Biochemist: The target is a YlxR family protein from the Terrabacteria group: MRNNKIPMRSCVGCREKKEKKDLLRIVRTPDMEIKIDPKGKAPGRGAYLCKKEECLHKAIKNKNLSRALEMELSDDLIVELNNQVLKHE

The starting nanobody, numbered sequentially along its chain, is: QLQLVESGGGLVQAGGSLRLSCTASGSTNSMGWFRQGPGKEREFVAYIFIRFGGTYYADSVKGRFTISRDNAKNTLYLQMNSLKSEDTAVYYCAAFLRAGGRYYLVWGKGTRVTVSS

This is the structural model for those sequences.
Amino acid sequence: MRNNKIPMRSCVGCREKKEKKDLLRIVRTPDMEIKIDPKGKAPGRGAYLCKKEECLHKAIKNKNLSRALEMELSDDLIVELNNQVLKHE
Amino acid sequence: QLQLVESGGGLVQAGGSLRLSCTASGSTNSMGWFRQGPGKEREFVAYIFIRFGGTYYADSVKGRFTISRDNAKNTLYLQMNSLKSEDTAVYYCAAFLRAGGRYYLVWGKGTRVTVSS
Repeated sequence: MRNNKIPMRSCVGCREKKEKKDLLRIVRTPDMEIKIDPKGKAPGRGAYLCKKEECLHKAIKNKNLSRALEMELSDDLIVELNNQVLKHE
Repeated sequence: QLQLVESGGGLVQAGGSLRLSCTASGSTNSMGWFRQGPGKEREFVAYIFIRFGGTYYADSVKGRFTISRDNAKNTLYLQMNSLKSEDTAVYYCAAFLRAGGRYYLVWGKGTRVTVSS
């Protein structure tokens, strides 16, 4: 018999636990690049955000996103992340 | 429908300054400046998040360009100092807004900046 537990993750912005499917995953890939992973399947170290502009900005301002990915985010990437969060909201 | 109107472009000598303006006809979530030089793809220059106040810059313009906003006039500015010939481009104002449950990217028509040596 299978365990049908729904996977949960914490948003690095607001710190609330949500179903993984309701979060946007940002990943640091094995070749040390950061990218947006909307389907949640890319290999690498992930961080999760609510699909809300507010949560992204909290995570950047308090440095939780860069800390979770263990890498600084360029300004170009921050702008792209915001656009992707807005698109998925 | 949101409209963006740029102004302030022109011809300037290297080392000079210009200030670009962009007036939005309505509220936006964020706004920014992009540019397209001769034979190049459009590239990010500077960006501001309206609600949360963060500003961001391309590495090539950090320390020389400043983005700001006058909320009373609903106007975005780009102060460009220490201009170089490589800054020659058409500069576009852009805005993201939510309308009808969707997000839209809206572009202005652009304003030309030419930096002579």

Structural biologist: None of these binders has been made or assayed; all structures and binding effects are predictions.

Biochemist: What happens on changing the binder's phenylalanine 49 to aspartate and tyrosine 103 to phenylalanine?

Structural biologist: A large predicted loss, so the starting design remains the baseline. There, Phe49 rests against target Asn82 and Tyr103 against target Leu86. The mutant cannot be placed reliably on the target, and neither change can be blamed alone.

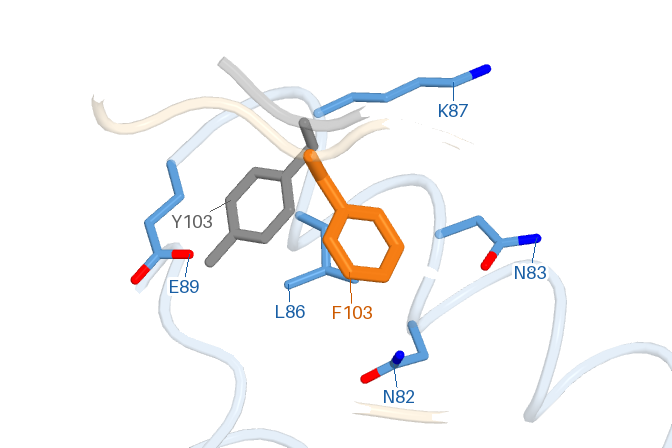
Tyrosine 103 to phenylalanine, overlaid on the earlier pose, with the old side chain gray, the new one orange and target residues, including Leu86 and Lys87, blue. In every panel, a dashed line is a polar contact in that particular model; the discussion ignores those that don't recur across predictions.

Biochemist: What about the binder's glycine 54 to aspartate?

Structural biologist: That gives a large predicted gain and becomes the baseline. Glycine makes no lasting contact, whereas aspartate hydrogen-bonds to target His57 and forms a salt bridge with target Lys61. Binder Arg51 also gains a salt bridge to target Glu54. A carboxylate probably suits this spot because its neighbors offer hydrogen-bond donors and positive charge.

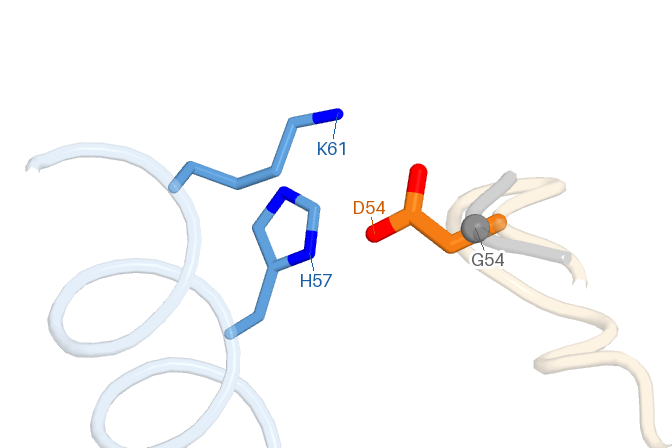
Glycine 54 to aspartate, with target His57 and Lys61.

Biochemist: And tyrosine 56 to methionine with leucine 97 to asparagine?

Structural biologist: The predicted loss is large, and both are dropped. In the baseline, Tyr56 lies against target Asp75 and Ile78, while Leu97 grazes target Leu86. Removing the broad aromatic face may matter, but the changes come together and there is no trustworthy model of the new contacts.

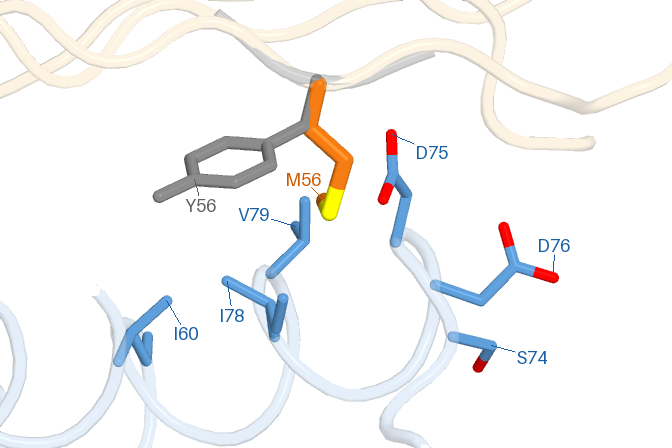
Tyrosine 56 to methionine, overlaid on the earlier pose, with target Asp75, Ile78 and Val79.

Biochemist: How does serine 30 to lysine with leucine 105 to glutamate fare?

Structural biologist: It brings a predicted gain, and both changes join the baseline. Ser30 only brushes target Asn82, but lysine lies along target Glu53 and forms a salt bridge with it. Binder Arg51 now pairs with that glutamate too. Position 105 has no persistent target contact either way, so charge pairing is the likelier explanation, though this mutant doesn't isolate it.

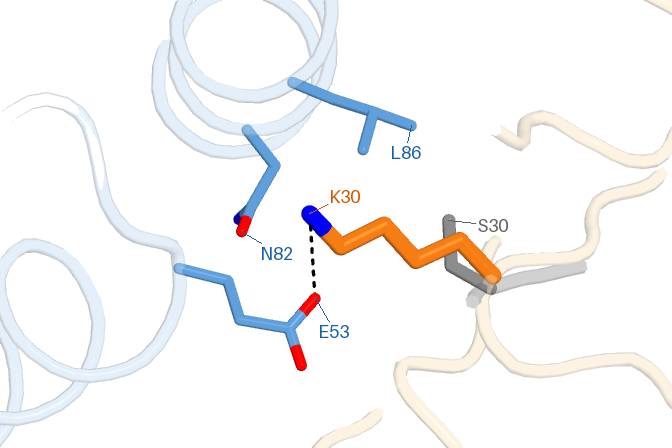
Serine 30 to lysine, with target Glu53, Asn82 and Leu86.

Biochemist: What does tyrosine 47 to methionine do?

Structural biologist: It produces a predicted loss, so tyrosine stays. Tyr47 both covers target Val79 and hydrogen-bonds to target Asn83. Methionine keeps the nonpolar contact but loses that bond, which may account for the difference.

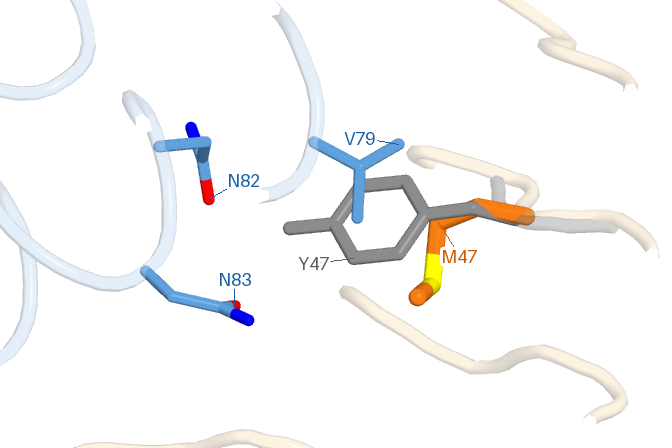
Tyrosine 47 to methionine, with target Val79, Asn82 and Asn83.

Biochemist: And arginine 98 to tyrosine?

Structural biologist: A predicted loss, leaving the baseline as it is. Arg98 hydrogen-bonds to the backbone of target Leu86, Lys87 and Glu89, where the last helix ends. Tyrosine merely leans on Leu86. Arginine's several donors seem suited to the exposed carbonyls at a helix end, and a single hydroxyl cannot replace them.

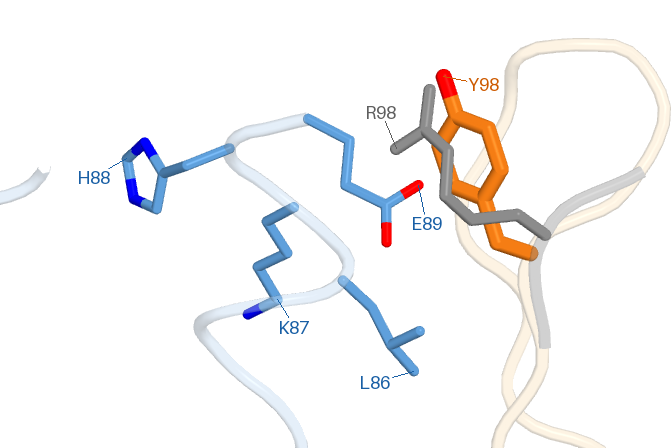
Arginine 98 to tyrosine, with target Leu86 through Glu89.

Biochemist: Suppose we change leucine 97 to phenylalanine and tyrosine 103 to tryptophan?

Structural biologist: The pair shows a predicted loss and is not kept. Position 97 loses its light touch on target Leu86. Trp103 still meets that leucine, but trades contact with target Lys87 for a hydrogen bond to target Glu89, and binder Arg98 loses its bond to the Leu86 backbone. Either bulkier side chain could be disturbing the fit.

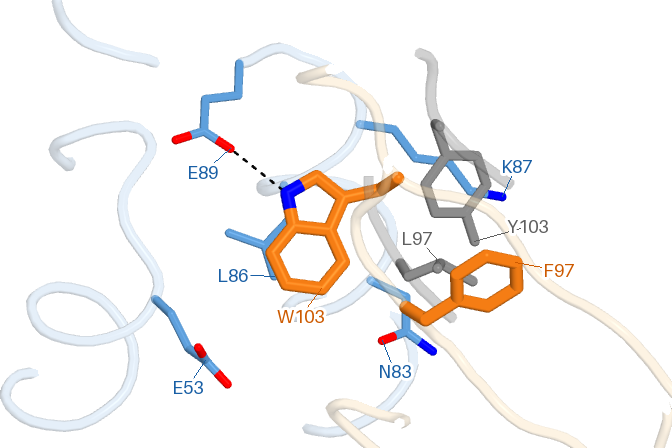
Leucine 97 to phenylalanine and tyrosine 103 to tryptophan, with target Leu86, Lys87 and Glu89.

Biochemist: What about tyrosine 47 to phenylalanine?

Structural biologist: This is also a predicted loss. The ring still sits on target Val79, but without the hydroxyl there is no bond to target Asn83. That suggests the ring alone is insufficient, and Tyr47 stays.

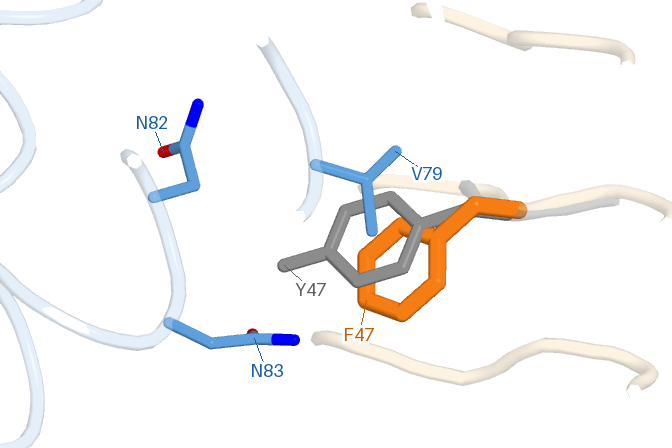
Tyrosine 47 to phenylalanine, with target Val79, Asn82 and Asn83.

Biochemist: And lysine 30 to glutamate?

Structural biologist: Reversing the charge leads to a predicted loss. The salt bridge with target Glu53 gives way to two negative charges close together. Binder Arg51 loses its own bridge to Glu53, and binder Tyr47 its bond to target Asn83. Glutamate's new contacts with target Asn82 and Leu86 apparently don't compensate, so lysine remains.

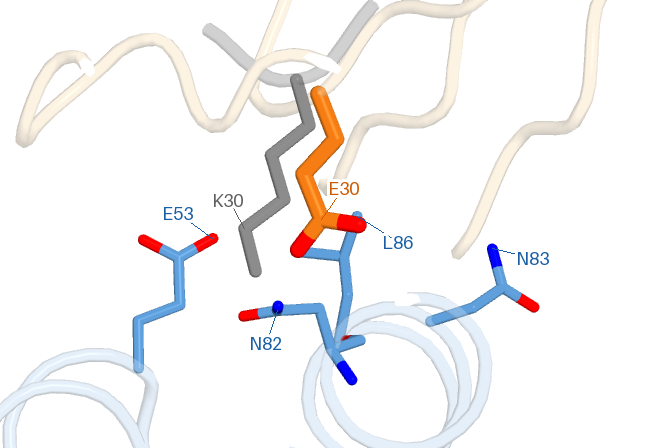
Lysine 30 to glutamate, with target Glu53, Asn82 and Leu86.

Biochemist: How does phenylalanine 52 to asparagine turn out?

Structural biologist: It suffers a large predicted loss and is discarded. Phe52 lies against target Glu54 and His57, whereas asparagine hardly reaches the histidine. Binder Arg51 also loses its salt bridge to target Glu54. A short polar side chain probably cannot cover the surface that the ring does.

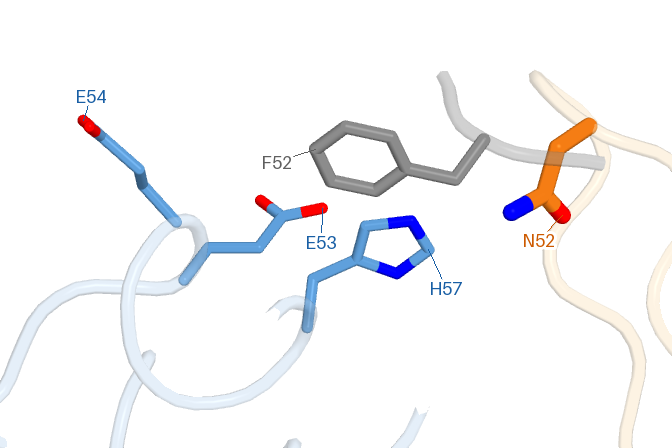
Phenylalanine 52 to asparagine, with target Glu53, Glu54 and His57.

Biochemist: What comes of tyrosine 103 to aspartate?

Structural biologist: Another large predicted loss, so Tyr103 is retained. Tyrosine spans target Leu86 and Lys87, while aspartate meets only the lysine, and binder Arg98 loses its backbone bonds to both. Despite the nearby positive charge, this position seems to need a ring against the leucine more than it needs an acid.

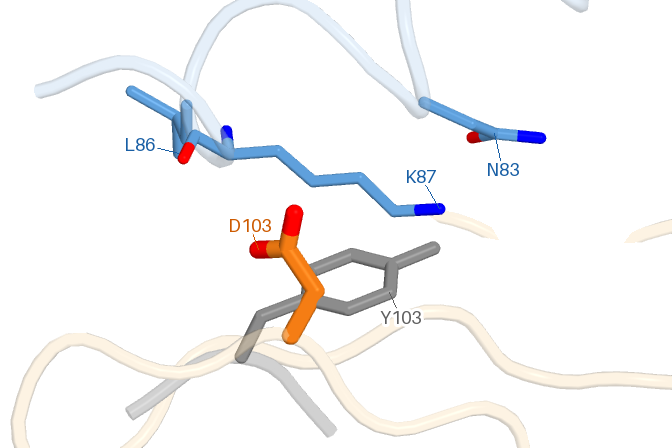
Tyrosine 103 to aspartate, with target Asn83, Leu86 and Lys87.

Biochemist: And phenylalanine 52 to tyrosine?

Structural biologist: Predicted binding is essentially unchanged, and the baseline keeps Phe52. Tyrosine stays against target His57 but loses contact with target Glu54, and binder Arg51's bridge to that glutamate goes too. The asparagine mutant loses the same bridge, so a ring against His57 looks like the more important feature.

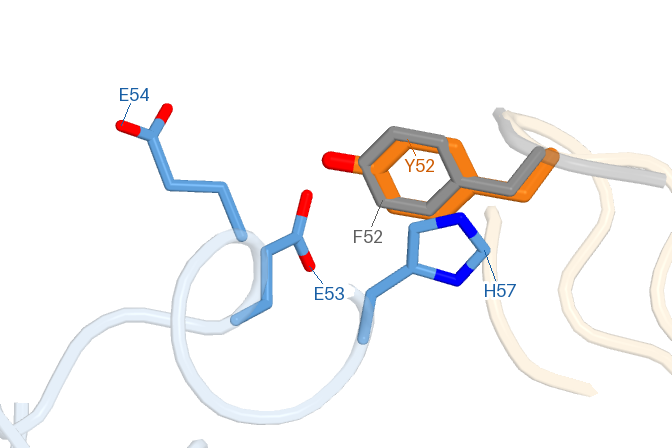
Phenylalanine 52 to tyrosine, with target Glu53, Glu54 and His57.

Biochemist: What about phenylalanine 49 to valine?

Structural biologist: A predicted gain makes this the new baseline. Phenylalanine presses on target Glu53 and Asn82, which valine only skims. Around it, binder Asn29, Lys30 and Tyr47 settle against target Leu86, Asn82 and Asn83, respectively, although Asn29 gives up its hydrogen bond to Glu53. The smaller side chain may let its neighbors fit more closely.

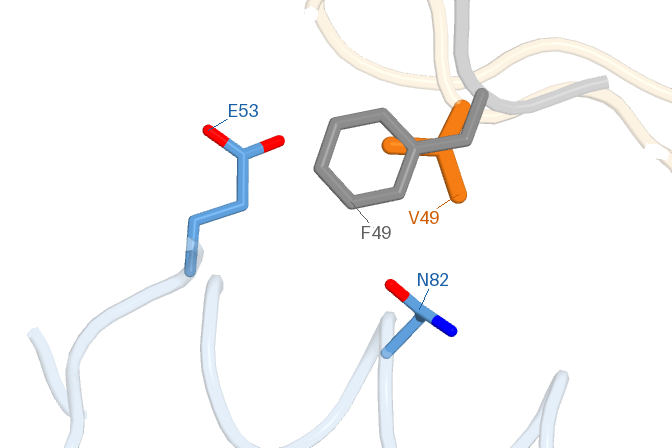
Phenylalanine 49 to valine, with target Glu53 and Asn82.

Biochemist: And valine 49 to histidine?

Structural biologist: The result is a predicted loss, so valine stays. Histidine replaces valine's faint contacts with a hydrogen bond to target Glu53, but the packing just gained by binder Asn29, Lys30 and Tyr47 disappears. Bulk here seems to cost more than the bond returns.

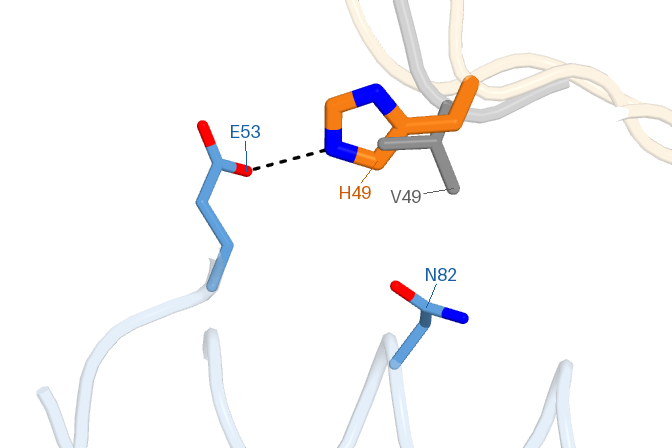
Valine 49 to histidine, with target Glu53 and Asn82.

Biochemist: How about valine 49 to leucine with aspartate 54 to serine?

Structural biologist: Together they give a predicted loss, and neither is kept. Leucine makes fuller contact with target Asn82, while binder Lys30 loses its contact there. Serine lacks aspartate's hydrogen bond to target His57 and scarcely reaches it. The added bulk, the missing bond or both could be responsible.

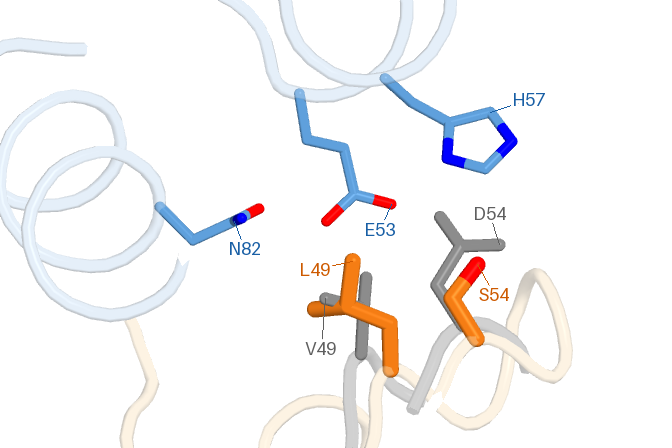
Valine 49 to leucine and aspartate 54 to serine, with target Glu53, His57 and Asn82.

Biochemist: What does tyrosine 47 to isoleucine do?

Structural biologist: It incurs a predicted loss, and the baseline stands. Tyr47 now touches target Val79, Asn82 and Asn83, but isoleucine reaches only Val79. Binder Lys30 and Arg51 also lose their salt bridges to target Glu53. Like methionine and phenylalanine, isoleucine forfeits the hydrogen bond to target Asn83, pointing again to the hydroxyl.

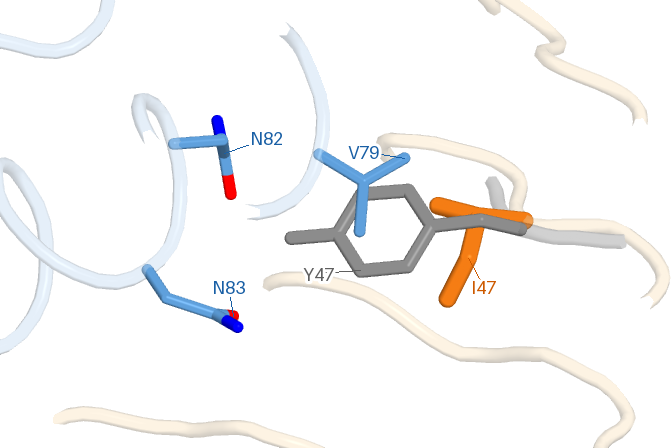
Tyrosine 47 to isoleucine, with target Val79, Asn82 and Asn83.

Biochemist: And leucine 97 to isoleucine?

Structural biologist: The prediction is about level, so Leu97 remains. Both side chains only graze target Leu86, and exchanging similar nonpolar groups at so marginal a contact plausibly matters little.

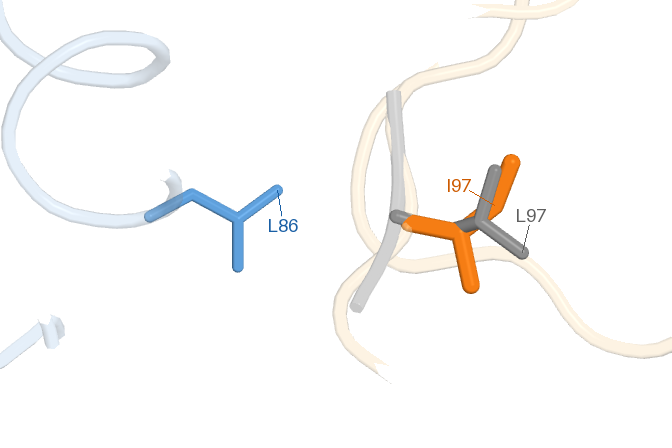
Leucine 97 to isoleucine, with target Leu86.

Biochemist: Which design comes out best overall?

Structural biologist: The one combining serine 30 to lysine, phenylalanine 49 to valine, glycine 54 to aspartate and leucine 105 to glutamate. It shows a large predicted gain over the start, with a confidently modelled interface. Its sequence is: QLQLVESGGGLVQAGGSLRLSCTASGSTNKMGWFRQGPGKEREFVAYIVIRFGDTYYADSVKGRFTISRDNAKNTLYLQMNSLKSEDTAVYYCAAFLRAGGRYYEVWGKGTRVTVSS

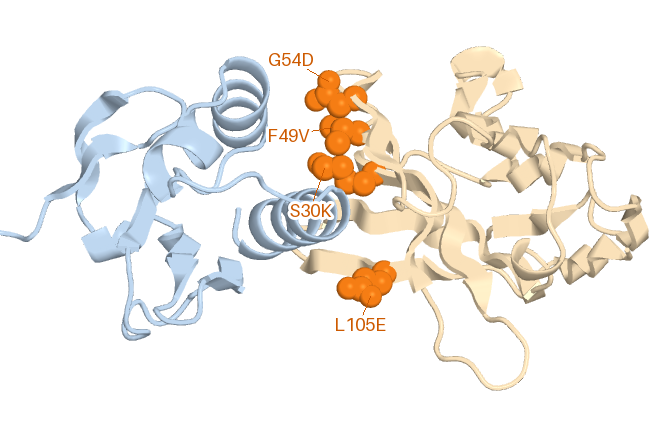
The final complex, with the target pale blue, the binder pale orange and side chains that differ from the start as orange spheres.

Biochemist: So what does this target want from a binder?

Structural biologist: The predictions favor aromatic side chains along the target's last helix. Binder Phe44 and Tyr56 cover the stretch from target Asp75 to Val79, and Asp75 is also held by binder Lys62 and the backbone of binder Tyr57. Further along, binder Phe96 and Tyr47, with its hydroxyl, meet target Asn83. Binder Tyr103 covers target Leu86 and Lys87, while binder Arg98 bonds to their backbone.

On the other helix, they favor positive charge at binder positions 30 and 51, facing target Glu53 and Glu54. Beside target His57, they favor an aromatic ring at binder position 52 and aspartate at 54. Between these patches, compact valine does best among the residues tried at binder position 49.

They argue against acids at binder positions 30 and 103, a small polar residue at 52, extra bulk at 49, and giving up the hydrogen bonds of Tyr47 or Arg98.